# Nanobody recognition of an Alteromonas Hpt domain-containing protein

The target is an Hpt domain-containing protein from Alteromonas.

Target sequence: MKGFAMTADTQANLWNAEEALARLGGNETLLNRIVGMYLDQVNLKQQQLVAAINAMNLDEIRLQSHSLKGLSGDVGADAVREKASNIELFAKENAMDKVASEAENLDAVIKATIAKMEKGL

Starting nanobody, numbered sequentially: EVQLVESGGGVVQPGRSLRLSCAASGFSISSGDTSWVRQAPGKGLEWIGDIGPGGNLHYNPSLKSLVTISRDDSTNTLYLQMNSLRAEDTAIYYCAKIQFQDTSLTFLWGKGTLVTVSS

All structures and outcomes here are computed, and none has been tested by experiment.

## 1. D102E and L105V

With D102E and L105V in CDR3, the candidate is predicted to bind worse than the starting template. The binder's D102 and L105 make backbone hydrogen bonds to target S67 and D74 respectively, and L105 rests against target I34. The shorter valine may not reach I34, but the candidate's placement is uncertain.

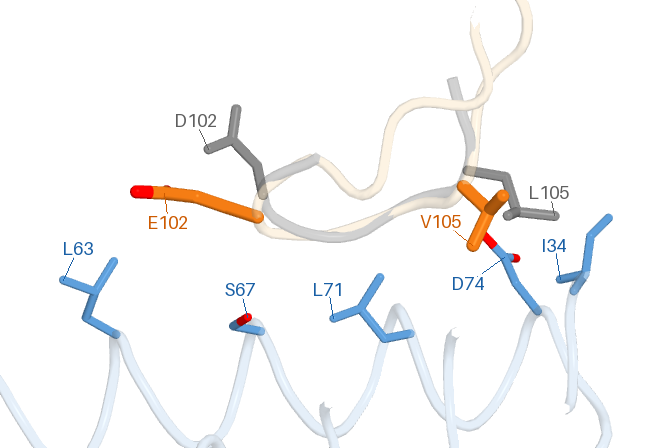
D102E and L105V near target I34, S67 and D74, with old side chains gray, new ones orange and target residues blue. Dashes in these pictures mark polar contacts in a single prediction; the text follows the consensus of the predictions, so the two can differ.

## 2. N56R and I98F

Pairing N56R in CDR2 with I98F in CDR3 is expected to hurt. In the template, N56 has no consistent partner and I98 grazes target L30 and M37. A phenyl ring may be too bulky there, though no reliable model shows where it goes.

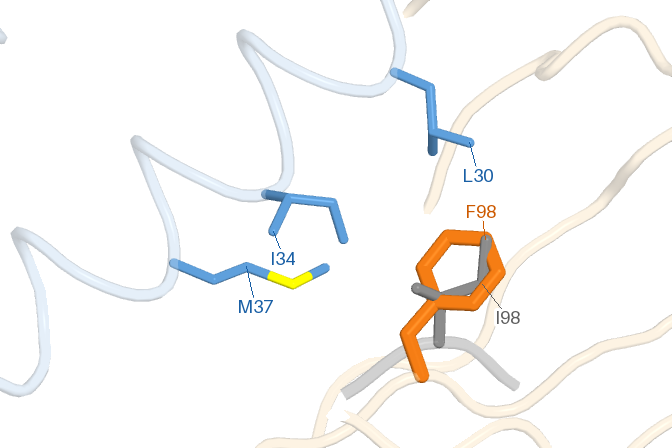
I98F beside target L30, I34 and M37.

## 3. D33S and G52D

D33S in CDR1 and G52D in CDR2 are predicted to boost binding, and this candidate becomes the template. Binder D33 lay against target M37, whereas serine only brushes target R33 and M37. The new D52 just reaches R33, where glycine made no lasting contact. Moving a negative charge away from methionine and toward arginine plausibly helps, but neither substitution can be credited alone.

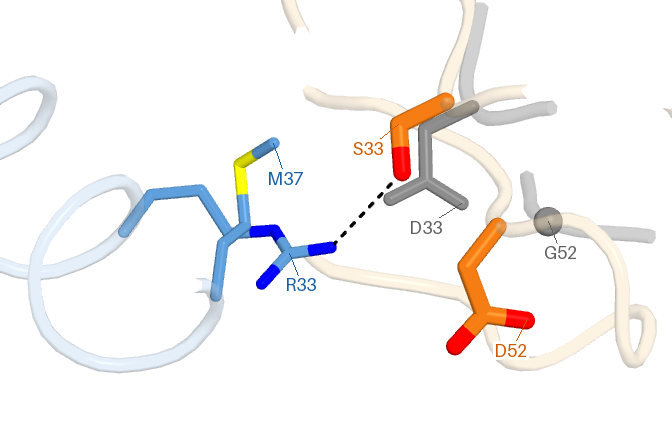
D33S and G52D with target R33 and M37.

## 4. D50E and F100T

Predicted binding is much weaker with D50E in CDR2 and F100T in CDR3. The template's D50 forms a salt bridge with target R33, while F100 occupies a largely hydrophobic patch formed by target helix residues I34, M37, Y38, Q41, L71 and V75. The new arrangement is uncertain, but threonine probably covers too little of this patch, and the longer glutamate may misalign the bridge.

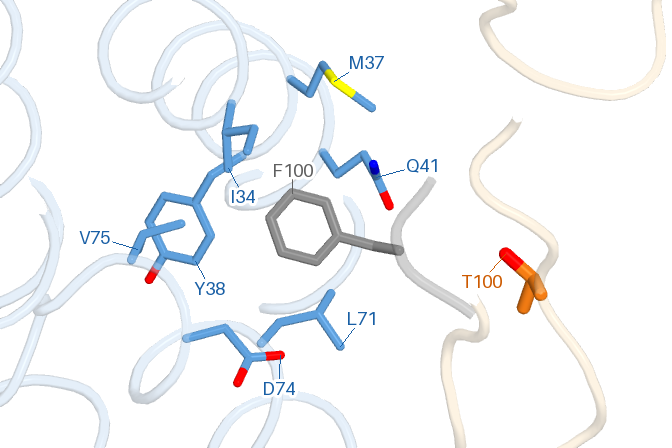
F100T laid onto the template's pose, among target M37, Y38 and L71.

## 5. D50E and F100Y

Combining D50E with F100Y leaves the candidate far behind in the prediction, with no dependable binding geometry. Tyrosine keeps the ring but brings a hydroxyl into the hydrophobic patch. Either that polar group or a disturbed bridge to target R33 could be responsible.

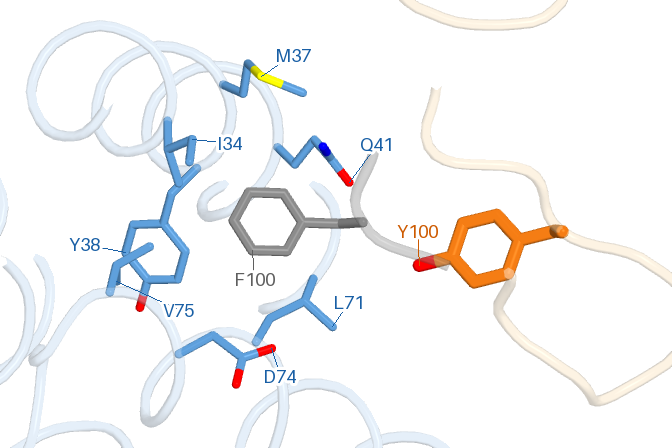
F100Y superimposed on the template's pose, near target Y38, L71 and V75.

## 6. S33Y and L105K

S33Y and L105K are predicted to diminish binding sharply. Tyrosine adds bulk where serine only skimmed target R33 and M37, and lysine puts a charge where leucine met target I34. Crowding and lost hydrophobic contact are both plausible, though the complex is too uncertain to show either.

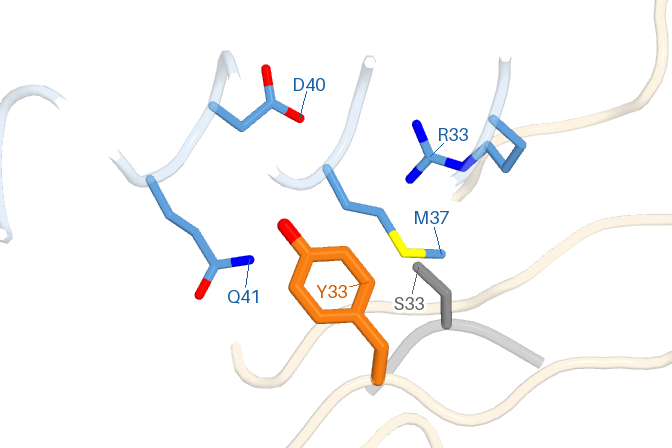
S33Y near target R33, M37, D40 and Q41.

## 7. I98F and T103S

The CDR3 substitutions I98F and T103S are expected to hurt badly. Template I98 lightly touches target L30, I34 and M37, and T103 leans on target H66. Serine gives up a methyl group, while a second loss with I98F hints that the ring fits poorly. Neither idea can be checked without a reliable structure.

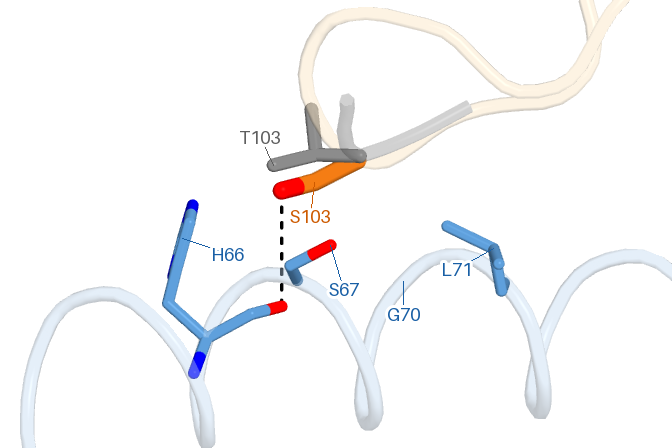
T103S beside target H66, S67, G70 and L71.

## 8. H58W and F100W

With H58W in CDR2 and F100W, the candidate is predicted to bind far worse. Binder H58 lies against target R33 and hydrogen-bonds to it. Tryptophan may be too large to reproduce either that geometry or the fit of F100, although the candidate cannot be placed with confidence.

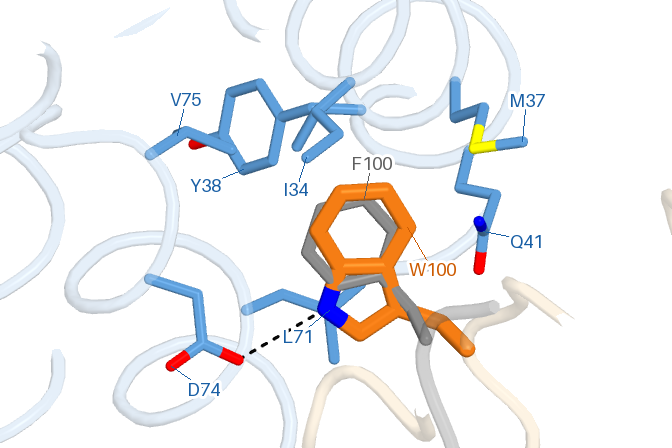
F100W among target I34, M37, Y38 and L71.

## 9. N56R and Q99D

N56R with Q99D in CDR3 comes out ahead in the prediction, and both enter the template. Neither old residue had a steady partner. Now R56 just reaches target D40, and D99 grazes target M37. Charge attraction to D40 may contribute, but such light contacts explain little. The result also suggests that I98F was the liability in candidate 2.

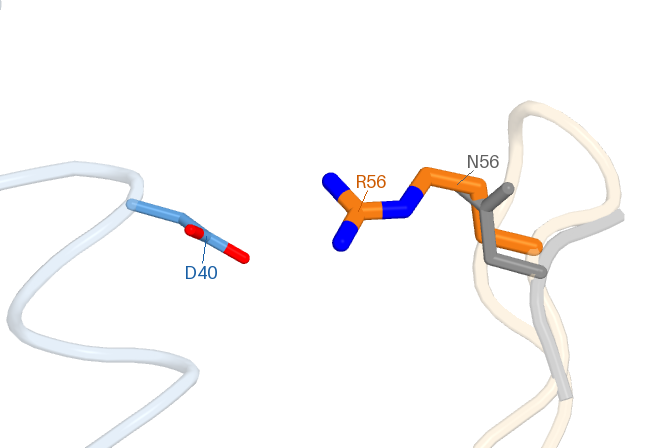
N56R with target D40.

## 10. H58Q and F100W

H58Q and F100W make predicted binding much weaker. Glutamine can form hydrogen bonds but lacks the flat ring that histidine sets against target R33, and tryptophan again adds bulk at the hydrophobic patch. The binding geometry is unresolved, and either substitution could be at fault.

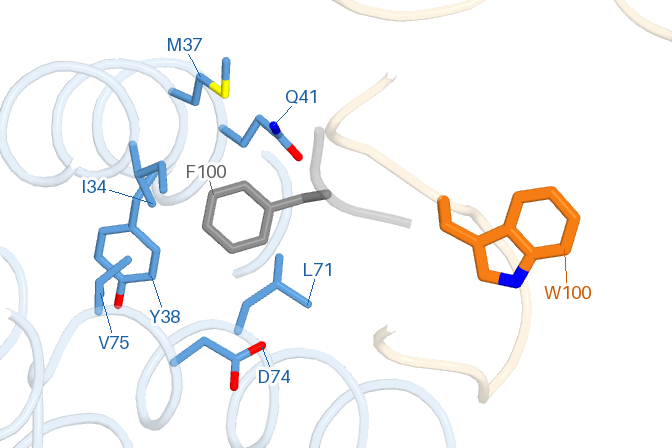
F100W laid onto the template's pose, beside target M37, Y38 and V75.

## 11. R56K and F107V

R56K together with F107V in CDR3 is predicted to diminish binding greatly. Lysine loses arginine's light contact with target D40, and valine falls short of target L24, L30 and I34, which F107 brushed. Binder I98 also shifts from target I34 to M37, so the F107 ring may help to hold the loop in shape.

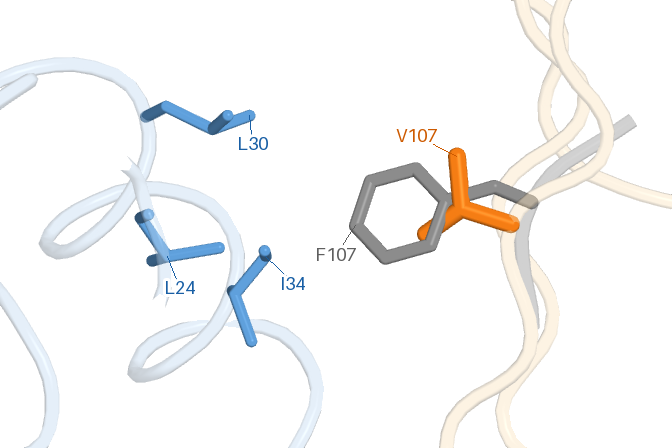
F107V near target L24, L30 and I34.

## 12. H58S and L105E

The candidate carrying H58S and L105E comes out far behind in the prediction. No trustworthy complex emerges, but serine is probably too short to replace histidine at target R33. Glutamate would also bring a negative charge to the target's nonpolar I34 and acidic D74, an unfavorable setting.

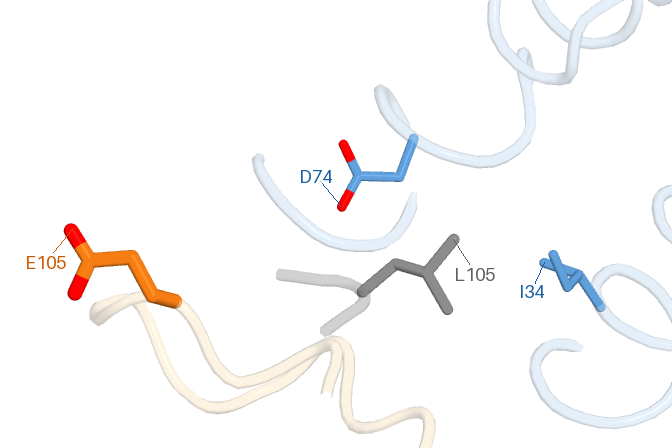
L105E superimposed on the template's pose, with target I34 and D74.

## 13. S33T and T103D

Predicted binding is stronger with S33T and T103D, which are carried forward. Threonine, with its extra methyl group, settles against target M37 where serine only grazed it. D103 gives up target H66 for a salt bridge with K45, a hydrogen bond to S67 and close contact with S67 and L71. Either site could supply the gain.

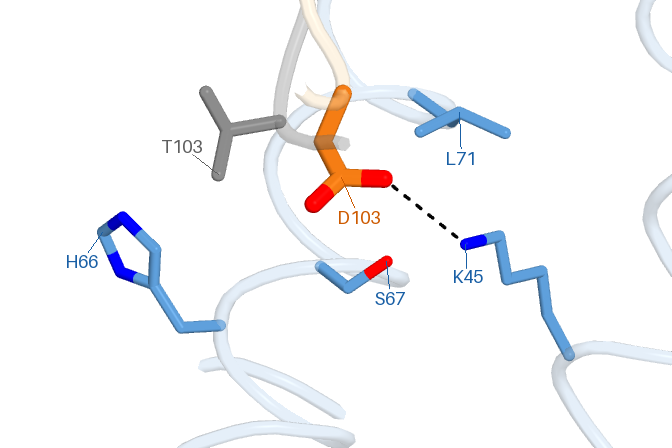
T103D among target K45, H66, S67 and L71.

## 14. H58Y and F100W

H58Y and F100W are expected to hurt greatly. Tyrosine stays against target R33 but loses the hydrogen bond. W100 gains contact with target Q41 and a hydrogen bond to D74 while leaving Y38, and binder D103 loses its bridge to target K45. The new interactions apparently do not repay these losses.

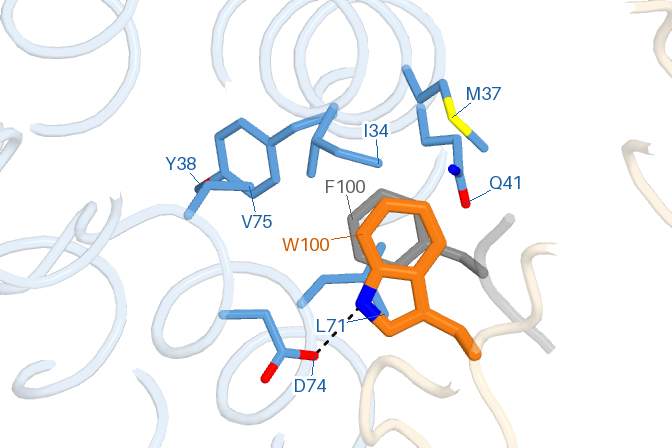
F100W with target Y38, Q41 and D74.

## 15. Q101D and D103T

With Q101D and D103T in CDR3, the candidate is predicted to bind better and becomes the template. D101 brushes target L71, where glutamine had no stable contact. The restored T103 gives up aspartate's contacts, including the salt bridge, but returns to target H66 and makes a hydrogen bond between its own backbone and that of L71. Binder D102 regains its backbone bond to target S67. A better-seated loop may therefore outweigh a charge pair.

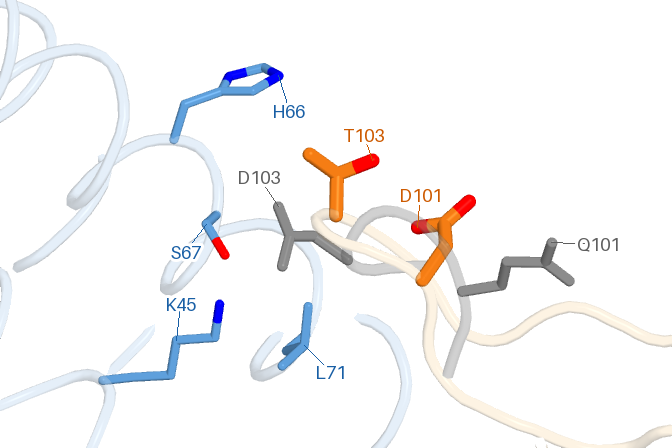
Q101D and D103T near target K45, H66, S67 and L71.

## 16. T33S and D101S

T33S and D101S come out behind in the prediction. Serine at binder position 33 loosens the contact with target M37. S101 grazes target L71 much as aspartate did, yet the backbone bond from binder T103 to L71 disappears, suggesting that D101 supports the loop indirectly.

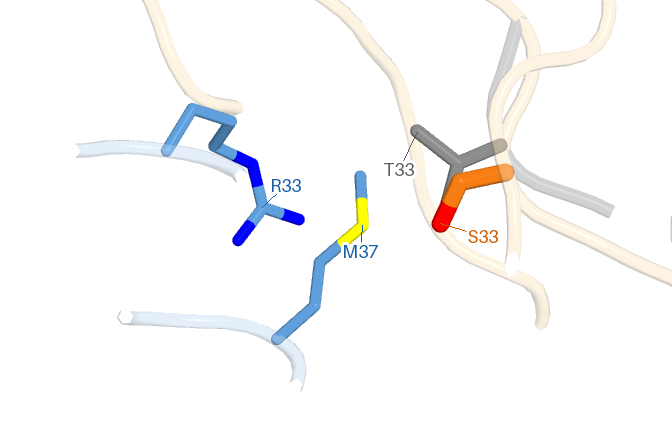
T33S beside target R33 and M37.

## 17. F100W and D102Y

Predicted binding is weaker with F100W and D102Y. W100 hydrogen-bonds to target D74 but leaves Q41. Y102 trades the backbone bond to target S67 for a bond to the backbone of L63, and lies along L63, H66 and S67. Binder W47, T103 and F107 gain contacts too, but N60 leaves target T29 and T103 loses its backbone bond to target L71. The lost backbone bonds may matter more than the added surface.

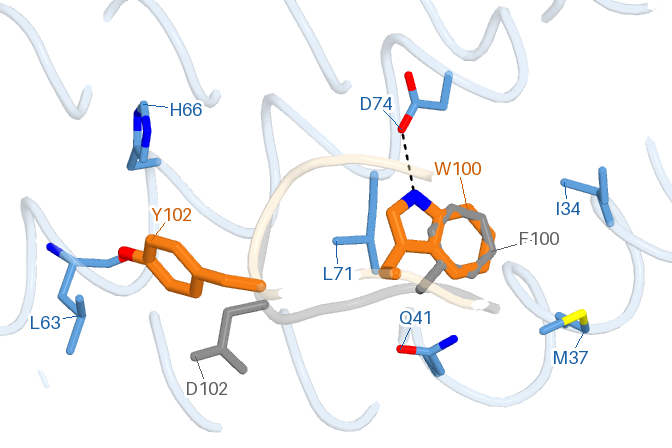
F100W and D102Y with target Q41, L63, H66 and D74.

## 18. D99L and T103H

The candidate with D99L and T103H is predicted to bind much worse. Leucine loses aspartate's faint contact with target M37. Histidine only skims target L71 and D74, giving up H66 and the backbone bond to L71. The disturbance seems to spread, as binder T33 leaves target M37 and binder F100 exchanges target Q41 for D74.

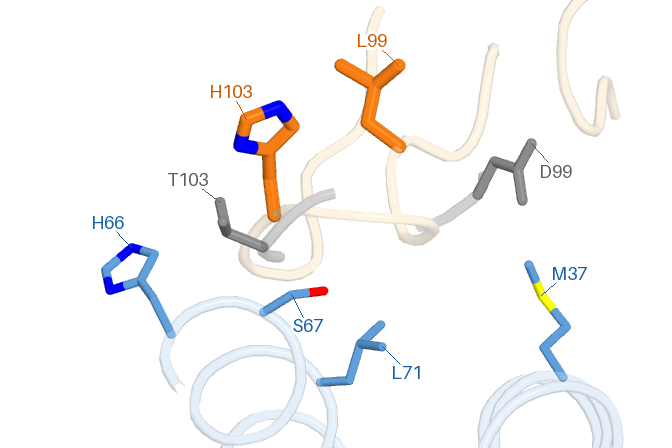
D99L and T103H near target M37, H66 and L71.

## 19. F100L and S104N

F100L and S104N, both in CDR3, are predicted to diminish binding severely. Leucine keeps target M37, Y38 and L71 but misses I34, Q41 and V75, so hydrophobicity alone appears insufficient. N104 retains serine's light touch on target D74 but not on L71, and binder T103 again loses its backbone bond.

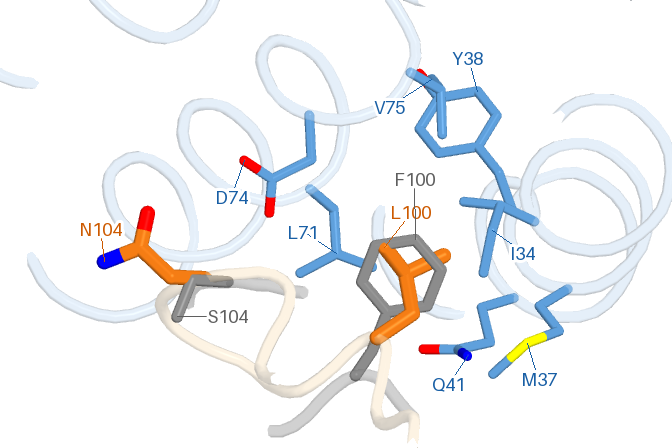
F100L and S104N among target I34, M37, L71 and D74.

## What the target wants from a binder

Candidate 15 is the best overall and is predicted to bind far better than the start, from which it differs by D33T, G52D, N56R, Q99D and Q101D.

Final sequence: EVQLVESGGGVVQPGRSLRLSCAASGFSISSGTTSWVRQAPGKGLEWIGDIDPGGRLHYNPSLKSLVTISRDDSTNTLYLQMNSLRAEDTAIYYCAKIDFDDTSLTFLWGKGTLVTVSS

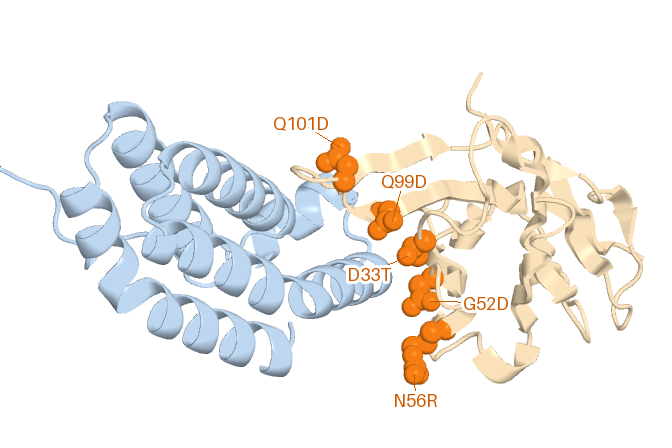
The final complex, with the target pale blue, the binder pale orange and side chains that differ from the start as orange spheres.

The predictions favor a CDR3 that sets phenylalanine at position 100 into the target's hydrophobic patch, with nonpolar I98, L105 and F107 near target I34. They also favor backbone hydrogen bonds from binder D102, T103 and L105 to target S67, L71 and D74, respectively. Target R33 is best met by a short acid at binder position 50 and histidine at 58, while framework L45, W47 and N60 engage the target from N27 to R33. Around this core, the preferred binder has threonine at 33, arginine at 56 and aspartate at 52, 99 and 101.

Because substitutions come in pairs, these individual preferences remain inferences. The predictions argue against replacing binder D50, H58 or F100, adding rings at 33, 98 or 103, charging 105 or shrinking 107, and against gaining side-chain contacts at the expense of the CDR3 backbone bonds.